# Swaps in a minibinder against a Nif11 domain-containing protein

The starting design is a helical, 78-residue minibinder that sits against a Nif11 domain-containing protein from Bacteroidota, mainly through its second and third helices.

Target: MVEVFKTNVKYQEEANGIIDHIRNAFDGYDANFDLEDCDKILRVCSQTKKIDAESIIKIVQNSGFDAEVLDEDTKILTSGFSDIKSDLIILTTSLSFLVL

Starting design: SRKLFLMVLKNILRIAESPGKYNIKKATSAIKRIVYENKGMDSEELIMARKLLNKLKKNGKLSPSDISTIKTKIAELQ

In silico complex, binder last:
Amino acid sequence: MVEVFKTNVKYQEEANGIIDHIRNAFDGYDANFDLEDCDKILRVCSQTKKIDAESIIKIVQNSGFDAEVLDEDTKILTSGFSDIKSDLIILTTSLSFLVL
Amino acid sequence: SRKLFLMVLKNILRIAESPGKYNIKKATSAIKRIVYENKGMDSEELIMARKLLNKLKKNGKLSPSDISTIKTKIAELQ
Repeated sequence: MVEVFKTNVKYQEEANGIIDHIRNAFDGYDANFDLEDCDKILRVCSQTKKIDAESIIKIVQNSGFDAEVLDEDTKILTSGFSDIKSDLIILTTSLSFLVL
Repeated sequence: SRKLFLMVLKNILRIAESPGKYNIKKATSAIKRIVYENKGMDSEELIMARKLLNKLKKNGKLSPSDISTIKTKIAELQ
């Protein structure tokens, strides 16, 4: 189970603090940031549980930053994007199974 | 492992070569979500994908040089 967030966290020390809060608040969650991405990506995962995105957003907000689920829109207005997403989902499911 | 990277590059190229067809901001975010959901790319692949997606989101297009680089990499992986 994985969820991906866009944030405005800028520095690794602040990111590390948020990671620690997430790990302390939720058994079985793991988290990492990619601060080299212009969206300051936060990735949260659990092997056994769905990610509580609303609670993660609140943890980030309580630390003085903001977060939202990356691409929460469920549709792209063109059929071409729908095809792209469907193809990627099939491939990534296969790759995740092989890697795990 | 190269299957995810290949599919990501093909979709970046499709968006870049289809001006006006896609909402660029939403399309790049959807591809970026899949990139980060799936730890299936090595560090060099991630660096390249992130750089291309950020350029496409920021500029609304990719340079002819970037497009050529993507096409060459796709050919190598196929």

Binder Lys32, Arg50 and Lys57 form salt bridges with an acidic target patch comprising Asp34, Glu36, Asp37 and Asp39. Binder Tyr36 lies against target Val4 and Ile41 and hydrogen-bonds to Asp34 and Asp37.

All structures and binding effects here are computed, with no experimental test. Each mutant is made from, and compared with, the working design, the best one so far.

## Tyr22Trp, Lys39Arg, Arg50Leu

Binder Tyr22 touches target Phe81 and Ile84, Lys39 lies beside target Arg43, and Arg50 pairs with target Asp34 and Glu36. The mutant ranks far worse and cannot be placed reliably. Losing the arginine's salt bridges may contribute.

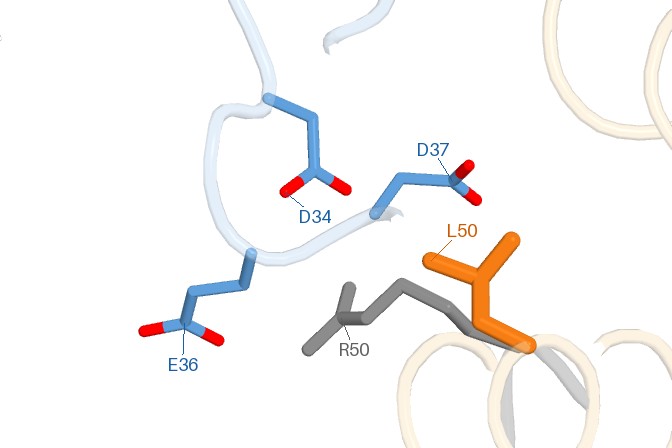
Arg50Leu overlaid on the earlier pose near target Asp34, Glu36 and Asp37, with the old side chain gray, the new orange and target residues blue. The close-ups each come from a single predicted structure, whose polar contacts are dashed; only those that persist from model to model count as bonds in the text.

## Lys26Asn, Ile31Phe, Asn54Arg

Lys26 pairs with target Asp73, Ile31 has no stable partner, and Asn54 touches target Cys38. Predicted binding is greatly reduced. No dependable pose emerges, so a lost salt bridge and added bulk are only candidate causes.

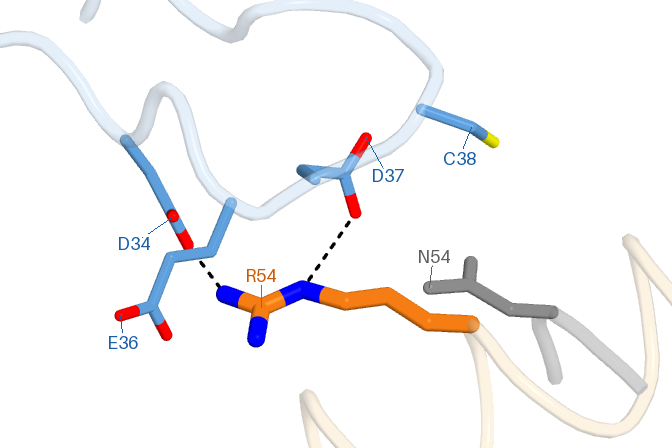
Asn54Arg beside target Asp37 and Cys38.

## Asn11Trp, Ala27Phe, Tyr36Trp

Asn11 makes no lasting contact, Ala27 grazes target Ile76, and Tyr36 hydrogen-bonds to the acidic patch. These swaps are predicted to diminish binding sharply, and the placement becomes uncertain. Tryptophan lacks tyrosine's hydroxyl, though any of the larger rings could be responsible.

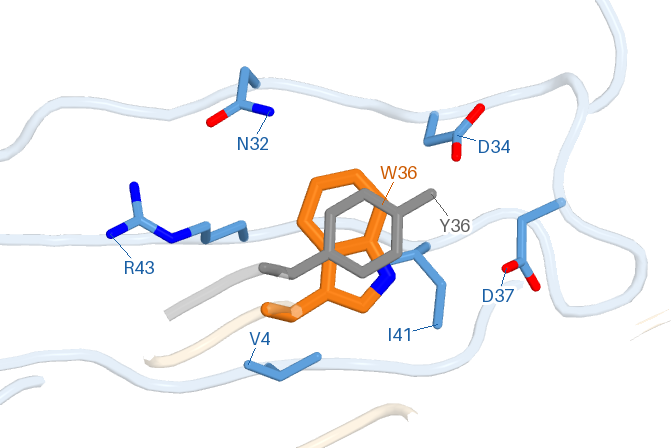
Tyr36Trp among target Val4, Asp34, Asp37 and Ile41.

## Leu4Phe, Tyr22Trp, Arg50His

Leu4 has no regular partner, Tyr22 rests on target Phe81 and Ile84, and Arg50 engages the acidic patch. This combination ranks far worse, without a trustworthy pose. Histidine, shorter and mostly neutral, probably replaces arginine poorly.

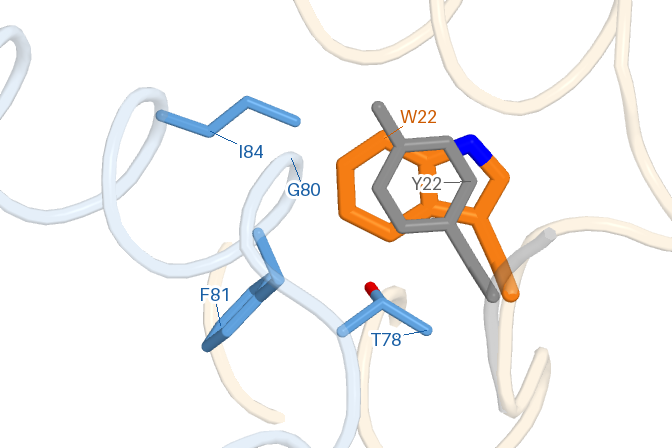
Tyr22Trp overlaid on the earlier pose near target Phe81 and Ile84.

## Lys21Arg, Ile34Glu

Neither Lys21 nor Ile34 consistently touches the target. Predicted binding is reduced. The binder shifts, and its Glu34 meets target Phe81 and pairs with Lys85, while binder Arg21 stays free. These new contacts do not explain the decline.

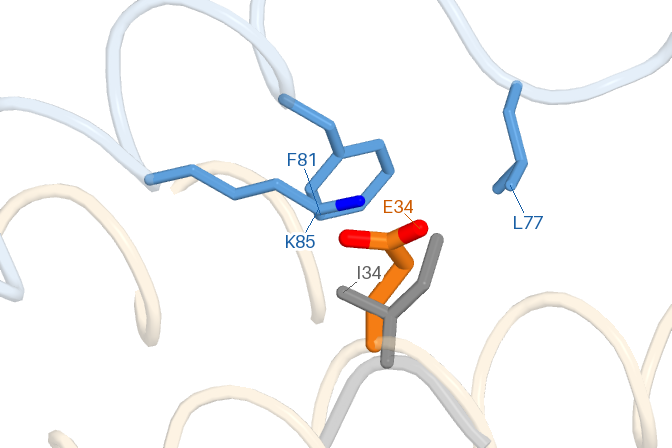
Ile34Glu near target Phe81 and Lys85, with the old binder overlaid on the new pose.

## Ser29Asn, Ile34Arg

Ser29 lies against target Leu70 and Asp71, while binder Ile34 is unengaged. The pair is predicted to boost binding and enters the working design. In a shifted pose, Asn29 hydrogen-bonds to the backbone of target Asp71, and Arg34 forms a salt bridge with target Glu72 and touches Phe81. Either polar contact may help along this acidic loop.

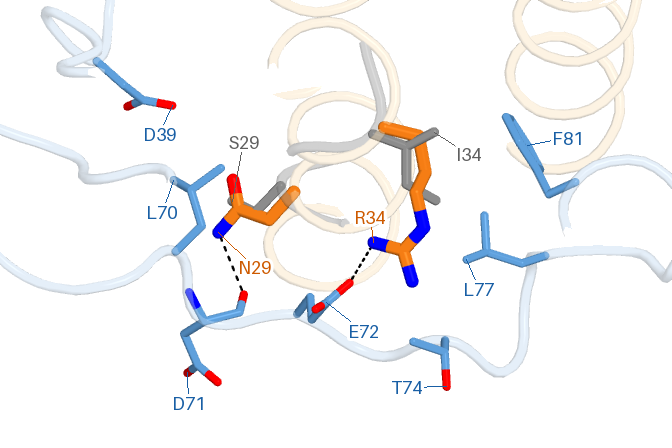
Ser29Asn and Ile34Arg near target Asp71, Glu72 and Phe81, with the old binder overlaid on the new pose.

## Met7Thr, Asn38Tyr, Arg50Tyr

Met7 contacts target Gly80, Phe81 and Ile84; Asn38 brushes target Leu88; Arg50 pairs with target Asp34. Predicted binding falls steeply, leaving no reliable pose. Lost charge or reduced hydrophobic packing could account for it.

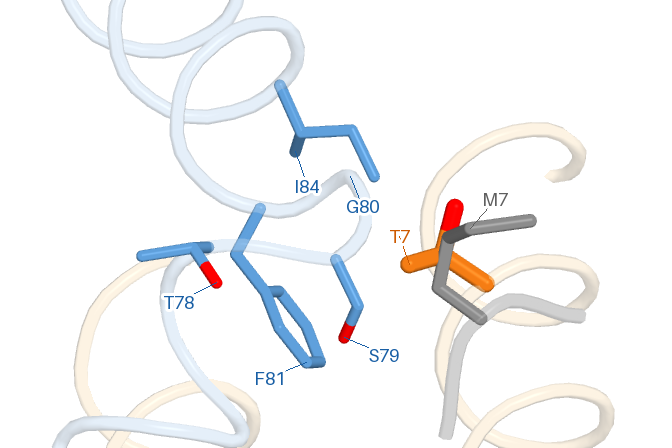
Met7Thr beside target Gly80, Phe81 and Ile84.

## Lys3Arg, Ile15Leu, Tyr36Asn

Lys3 pairs with target Asp87, Ile15 touches target Ile76, and Tyr36 spans target Val4, Ile41 and the acidic patch. The result ranks far worse. Arg3 loses the salt bridge, Leu15 keeps its contact, and Asn36 merely grazes target Arg43. Removing the tyrosine's packing and hydrogen bonds seems the likeliest cause.

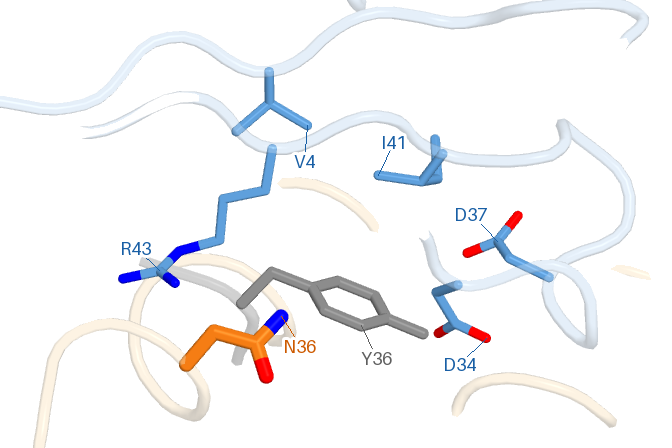
Tyr36Asn with target Val4, Asp34, Asp37, Ile41 and Arg43.

## Leu4Phe, Ala30Phe, Asn59Glu

Leu4 now touches target Phe81 and Ile84, Ala30 meets target Leu77, and Asn59 lacks a partner. Predicted binding is improved, and all three swaps carry forward. The pose shifts, placing Phe4 against target Leu91 and Leu95, and Phe30 against target Glu72, Ile84, Lys85 and Leu88. Binder Glu59 stays free. The rings plausibly cover more nonpolar surface.

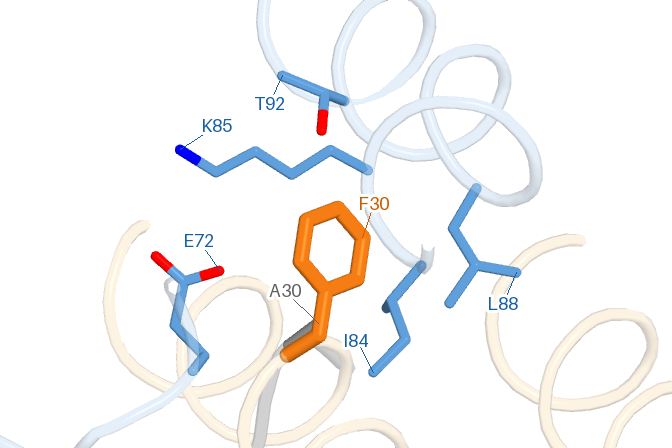
Ala30Phe near target Ile84, Lys85 and Leu88, with the old binder overlaid on the new pose.

## Arg33Ile, Asn38Val

Arg33 forms salt bridges with target Glu3 and Glu72, and Asn38 touches target Val99. The mutant ranks far worse. Ile33 contacts target Val4, Leu70 and Glu72 but offers no charge, and binder Val38 disengages as the pose shifts. The missing salt bridges probably matter.

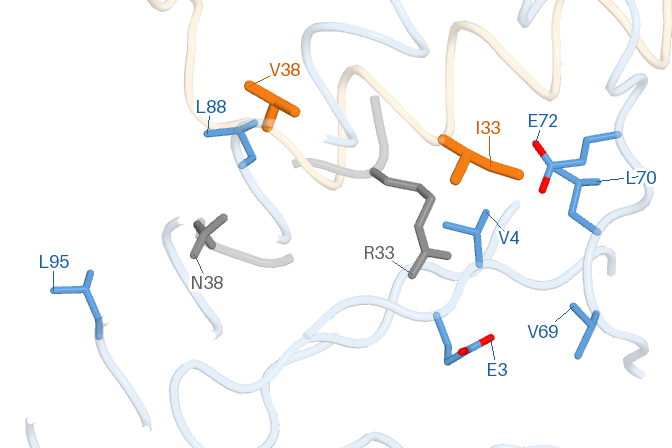
Arg33Ile and Asn38Val with target Glu3, Leu70, Glu72 and Leu95.

## Asn11Arg, Ile31Gln, Lys32Glu

Asn11 touches target Leu91, Ile31 skims target Leu88, and Lys32 pairs with target Asp37 and Asp39. A large drop in predicted binding follows, with no convincing placement. Binder Glu32 would likely repel those aspartates, although its effect is not isolated.

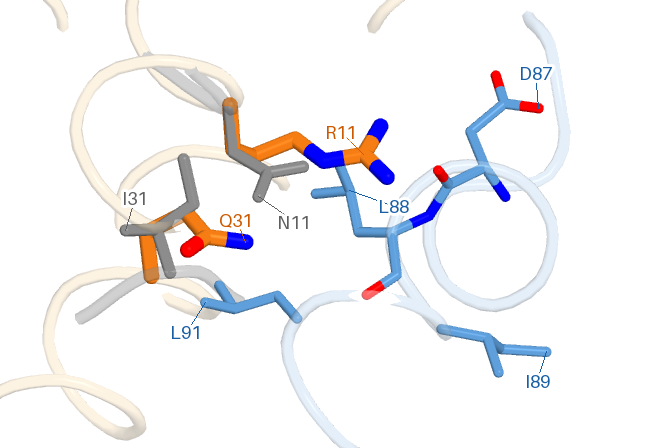
Asn11Arg and Ile31Gln overlaid on the earlier pose near target Leu88 and Leu91.

## Phe4Asn, Ile31Tyr

Phe4 rests on target Leu91 and Leu95, and Ile31 just reaches target Leu88. Predicted binding is essentially unchanged, so the working design stays. Asn4 loses the packing, and Tyr31 grazes target Ile76 and Ile84. New hydrogen bonds from the shifted binder's backbone to target Thr78 may compensate.

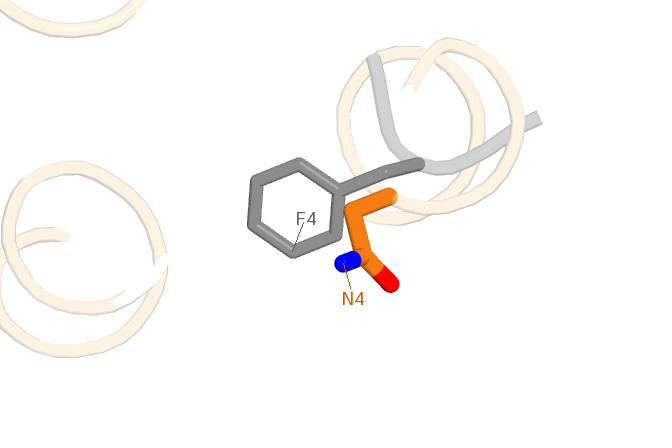
Phe4Asn, with the old binder overlaid on the new pose and no target residue close enough to draw.

## Arg14Glu, Asn23Ile, Arg50Val

Arg14 hydrogen-bonds to the backbone of target Asp87, Asn23 touches target Phe81, and Arg50 pairs with target Asp34. Together the swaps are predicted to diminish binding greatly. After a shift, Glu14 meets target Ile90 and Ile23 meets target Ile84, but Val50 hardly reaches the acidic patch. The new packing apparently cannot replace the lost polar contacts.

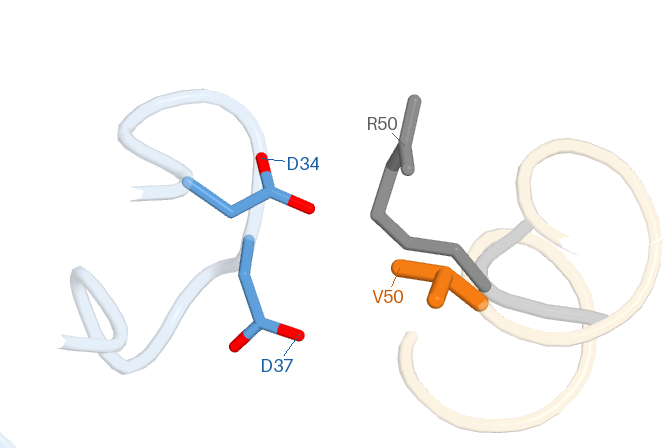
Arg50Val near target Asp34 and Asp37, with the old binder overlaid on the new pose.

## Lys26Gly, Arg34Val, Lys39Asp

Lys26 and Arg34 pair with target Asp71 and Glu72 respectively, while Lys39 adjoins target Arg43. This mutant ranks worse. The pose shifts, Val34 touches target Leu88, and binder Gly26 and Asp39 make only glancing contacts. Lost salt bridges or a helix loosened by glycine may be responsible.

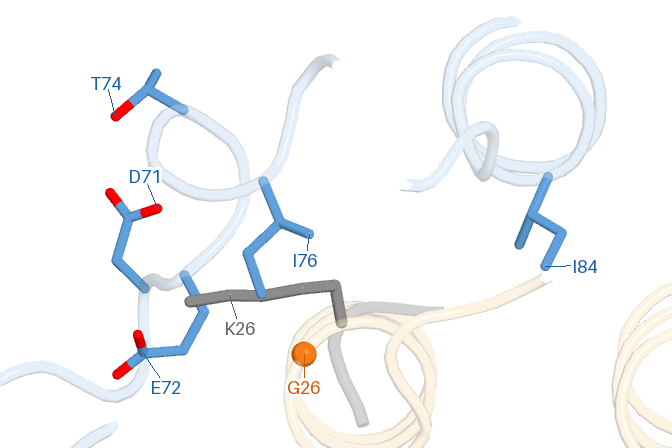
Lys26Gly near target Asp71, Glu72 and Thr74.

## Lys21Arg, Glu37Val, Arg50Val

Lys21 pairs with target Asp87 and shares a backbone hydrogen bond with target Ser82. Binder Glu37 contacts target Val2 and Arg43, and Arg50 pairs with target Asp34. Predicted binding is much reduced and the pose is unresolved. Removing Arg50 is again a plausible cause.

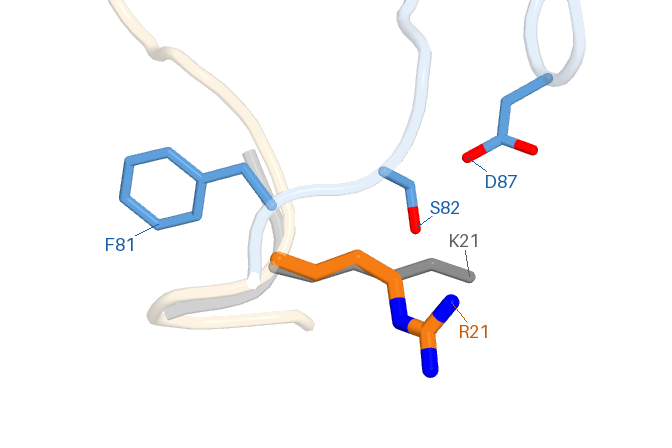
Lys21Arg overlaid on the earlier pose near target Phe81, Ser82 and Asp87.

## Asn29Tyr, Arg33Met, Asn38Leu

Asn29 hydrogen-bonds to the backbone of target Asp71, Arg33 pairs with target Glu3 and Glu72, and Asn38 touches target Val99. The swaps are predicted to diminish binding. Tyr29 hydrogen-bonds to target Asp39, Met33 meets target Thr74, and Leu38 finds no partner. Losing the charge at position 33 may outweigh the new contacts.

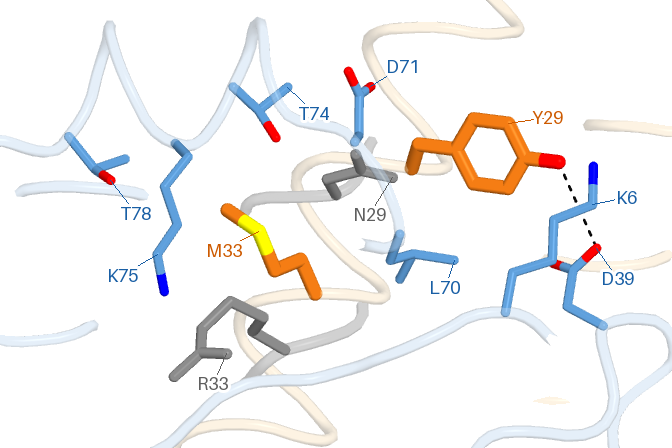
Asn29Tyr and Arg33Met with target Asp39, Leu70 and Thr74.

## Tyr22Lys, Lys39Glu, Lys57His

Tyr22 hydrogen-bonds to target Asp87, Lys39 sits by the like-charged target Arg43, and Lys57 pairs with target Asp39. The combination ranks worse. In the shifted pose, Glu39 gains a salt bridge to target Arg43, but binder Lys22 and His57 disengage, which probably costs more.

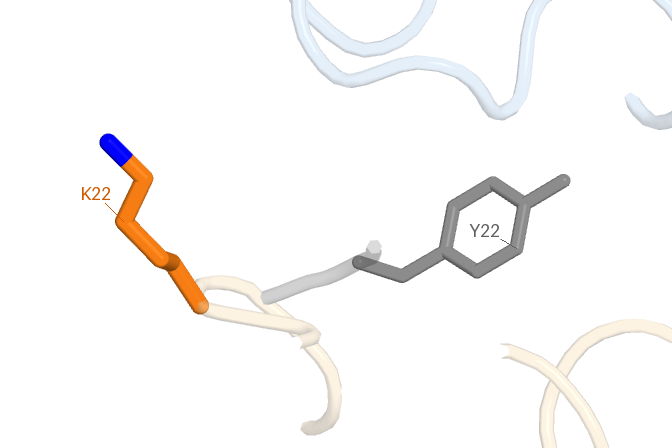
Tyr22Lys, with the old binder overlaid on the new pose and no target residue within drawing range.

## Lys3Met, Lys26Gln, Leu46Phe

Lys3 touches target Leu98, Lys26 pairs with target Asp71, and Leu46 grazes target Asp34. Predicted binding is improved, making this the working design. Met3 and Phe46 keep their predecessors' contacts, while Gln26 trades the salt bridge for faint contacts around target Thr74 and Ile76. Methionine may suit the target leucine better, but the contacts do not clearly explain the gain.

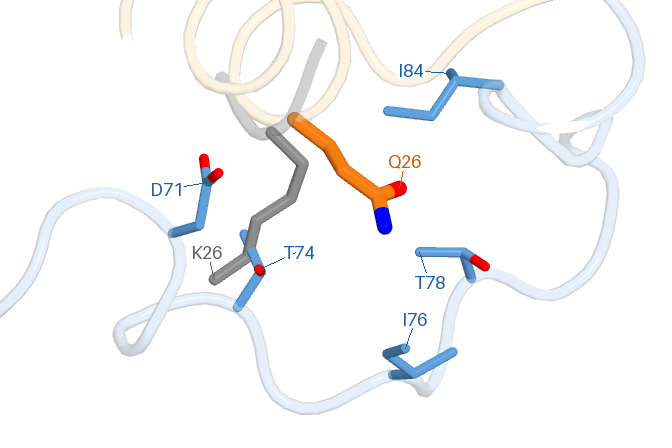
Lys26Gln near target Asp71, Thr74 and Ile76.

## The final design and what the predictions favor

The best design carries Lys3Met, Leu4Phe, Lys26Gln, Ser29Asn, Ala30Phe, Ile34Arg, Leu46Phe and Asn59Glu. It ranks far better than the start, with a confidently modeled interface.

Final design: SRMFFLMVLKNILRIAESPGKYNIKQATNFIKRRVYENKGMDSEEFIMARKLLNKLKKEGKLSPSDISTIKTKIAELQ

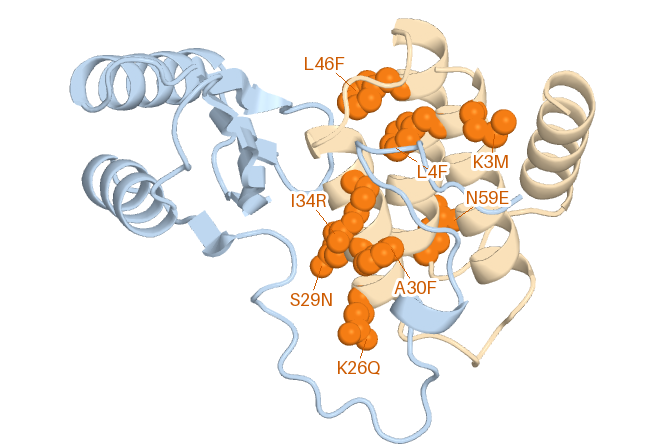
The final complex, with the target pale blue, the binder pale orange and side chains differing from the start as orange spheres.

The predictions favor binder Tyr36, whose ring packs against the target while its hydroxyl can hydrogen-bond, with positive Lys32, Arg50 and Lys57 along the acidic patch. Binder Arg33 and Arg34 add salt bridges to target Glu3 and Asp71. On the target's largely hydrophobic C-terminal stretch, the models favor aromatic or nonpolar side chains at binder Tyr22, Phe30, Met3 and Phe4, although Phe4 appears replaceable.

The swaps to avoid are those that replace Tyr36, remove Arg33 or Arg50, or reverse the charge of Lys32, since every mutant containing one ranks lower. Because swaps always come in groups, these position-level preferences remain inferences.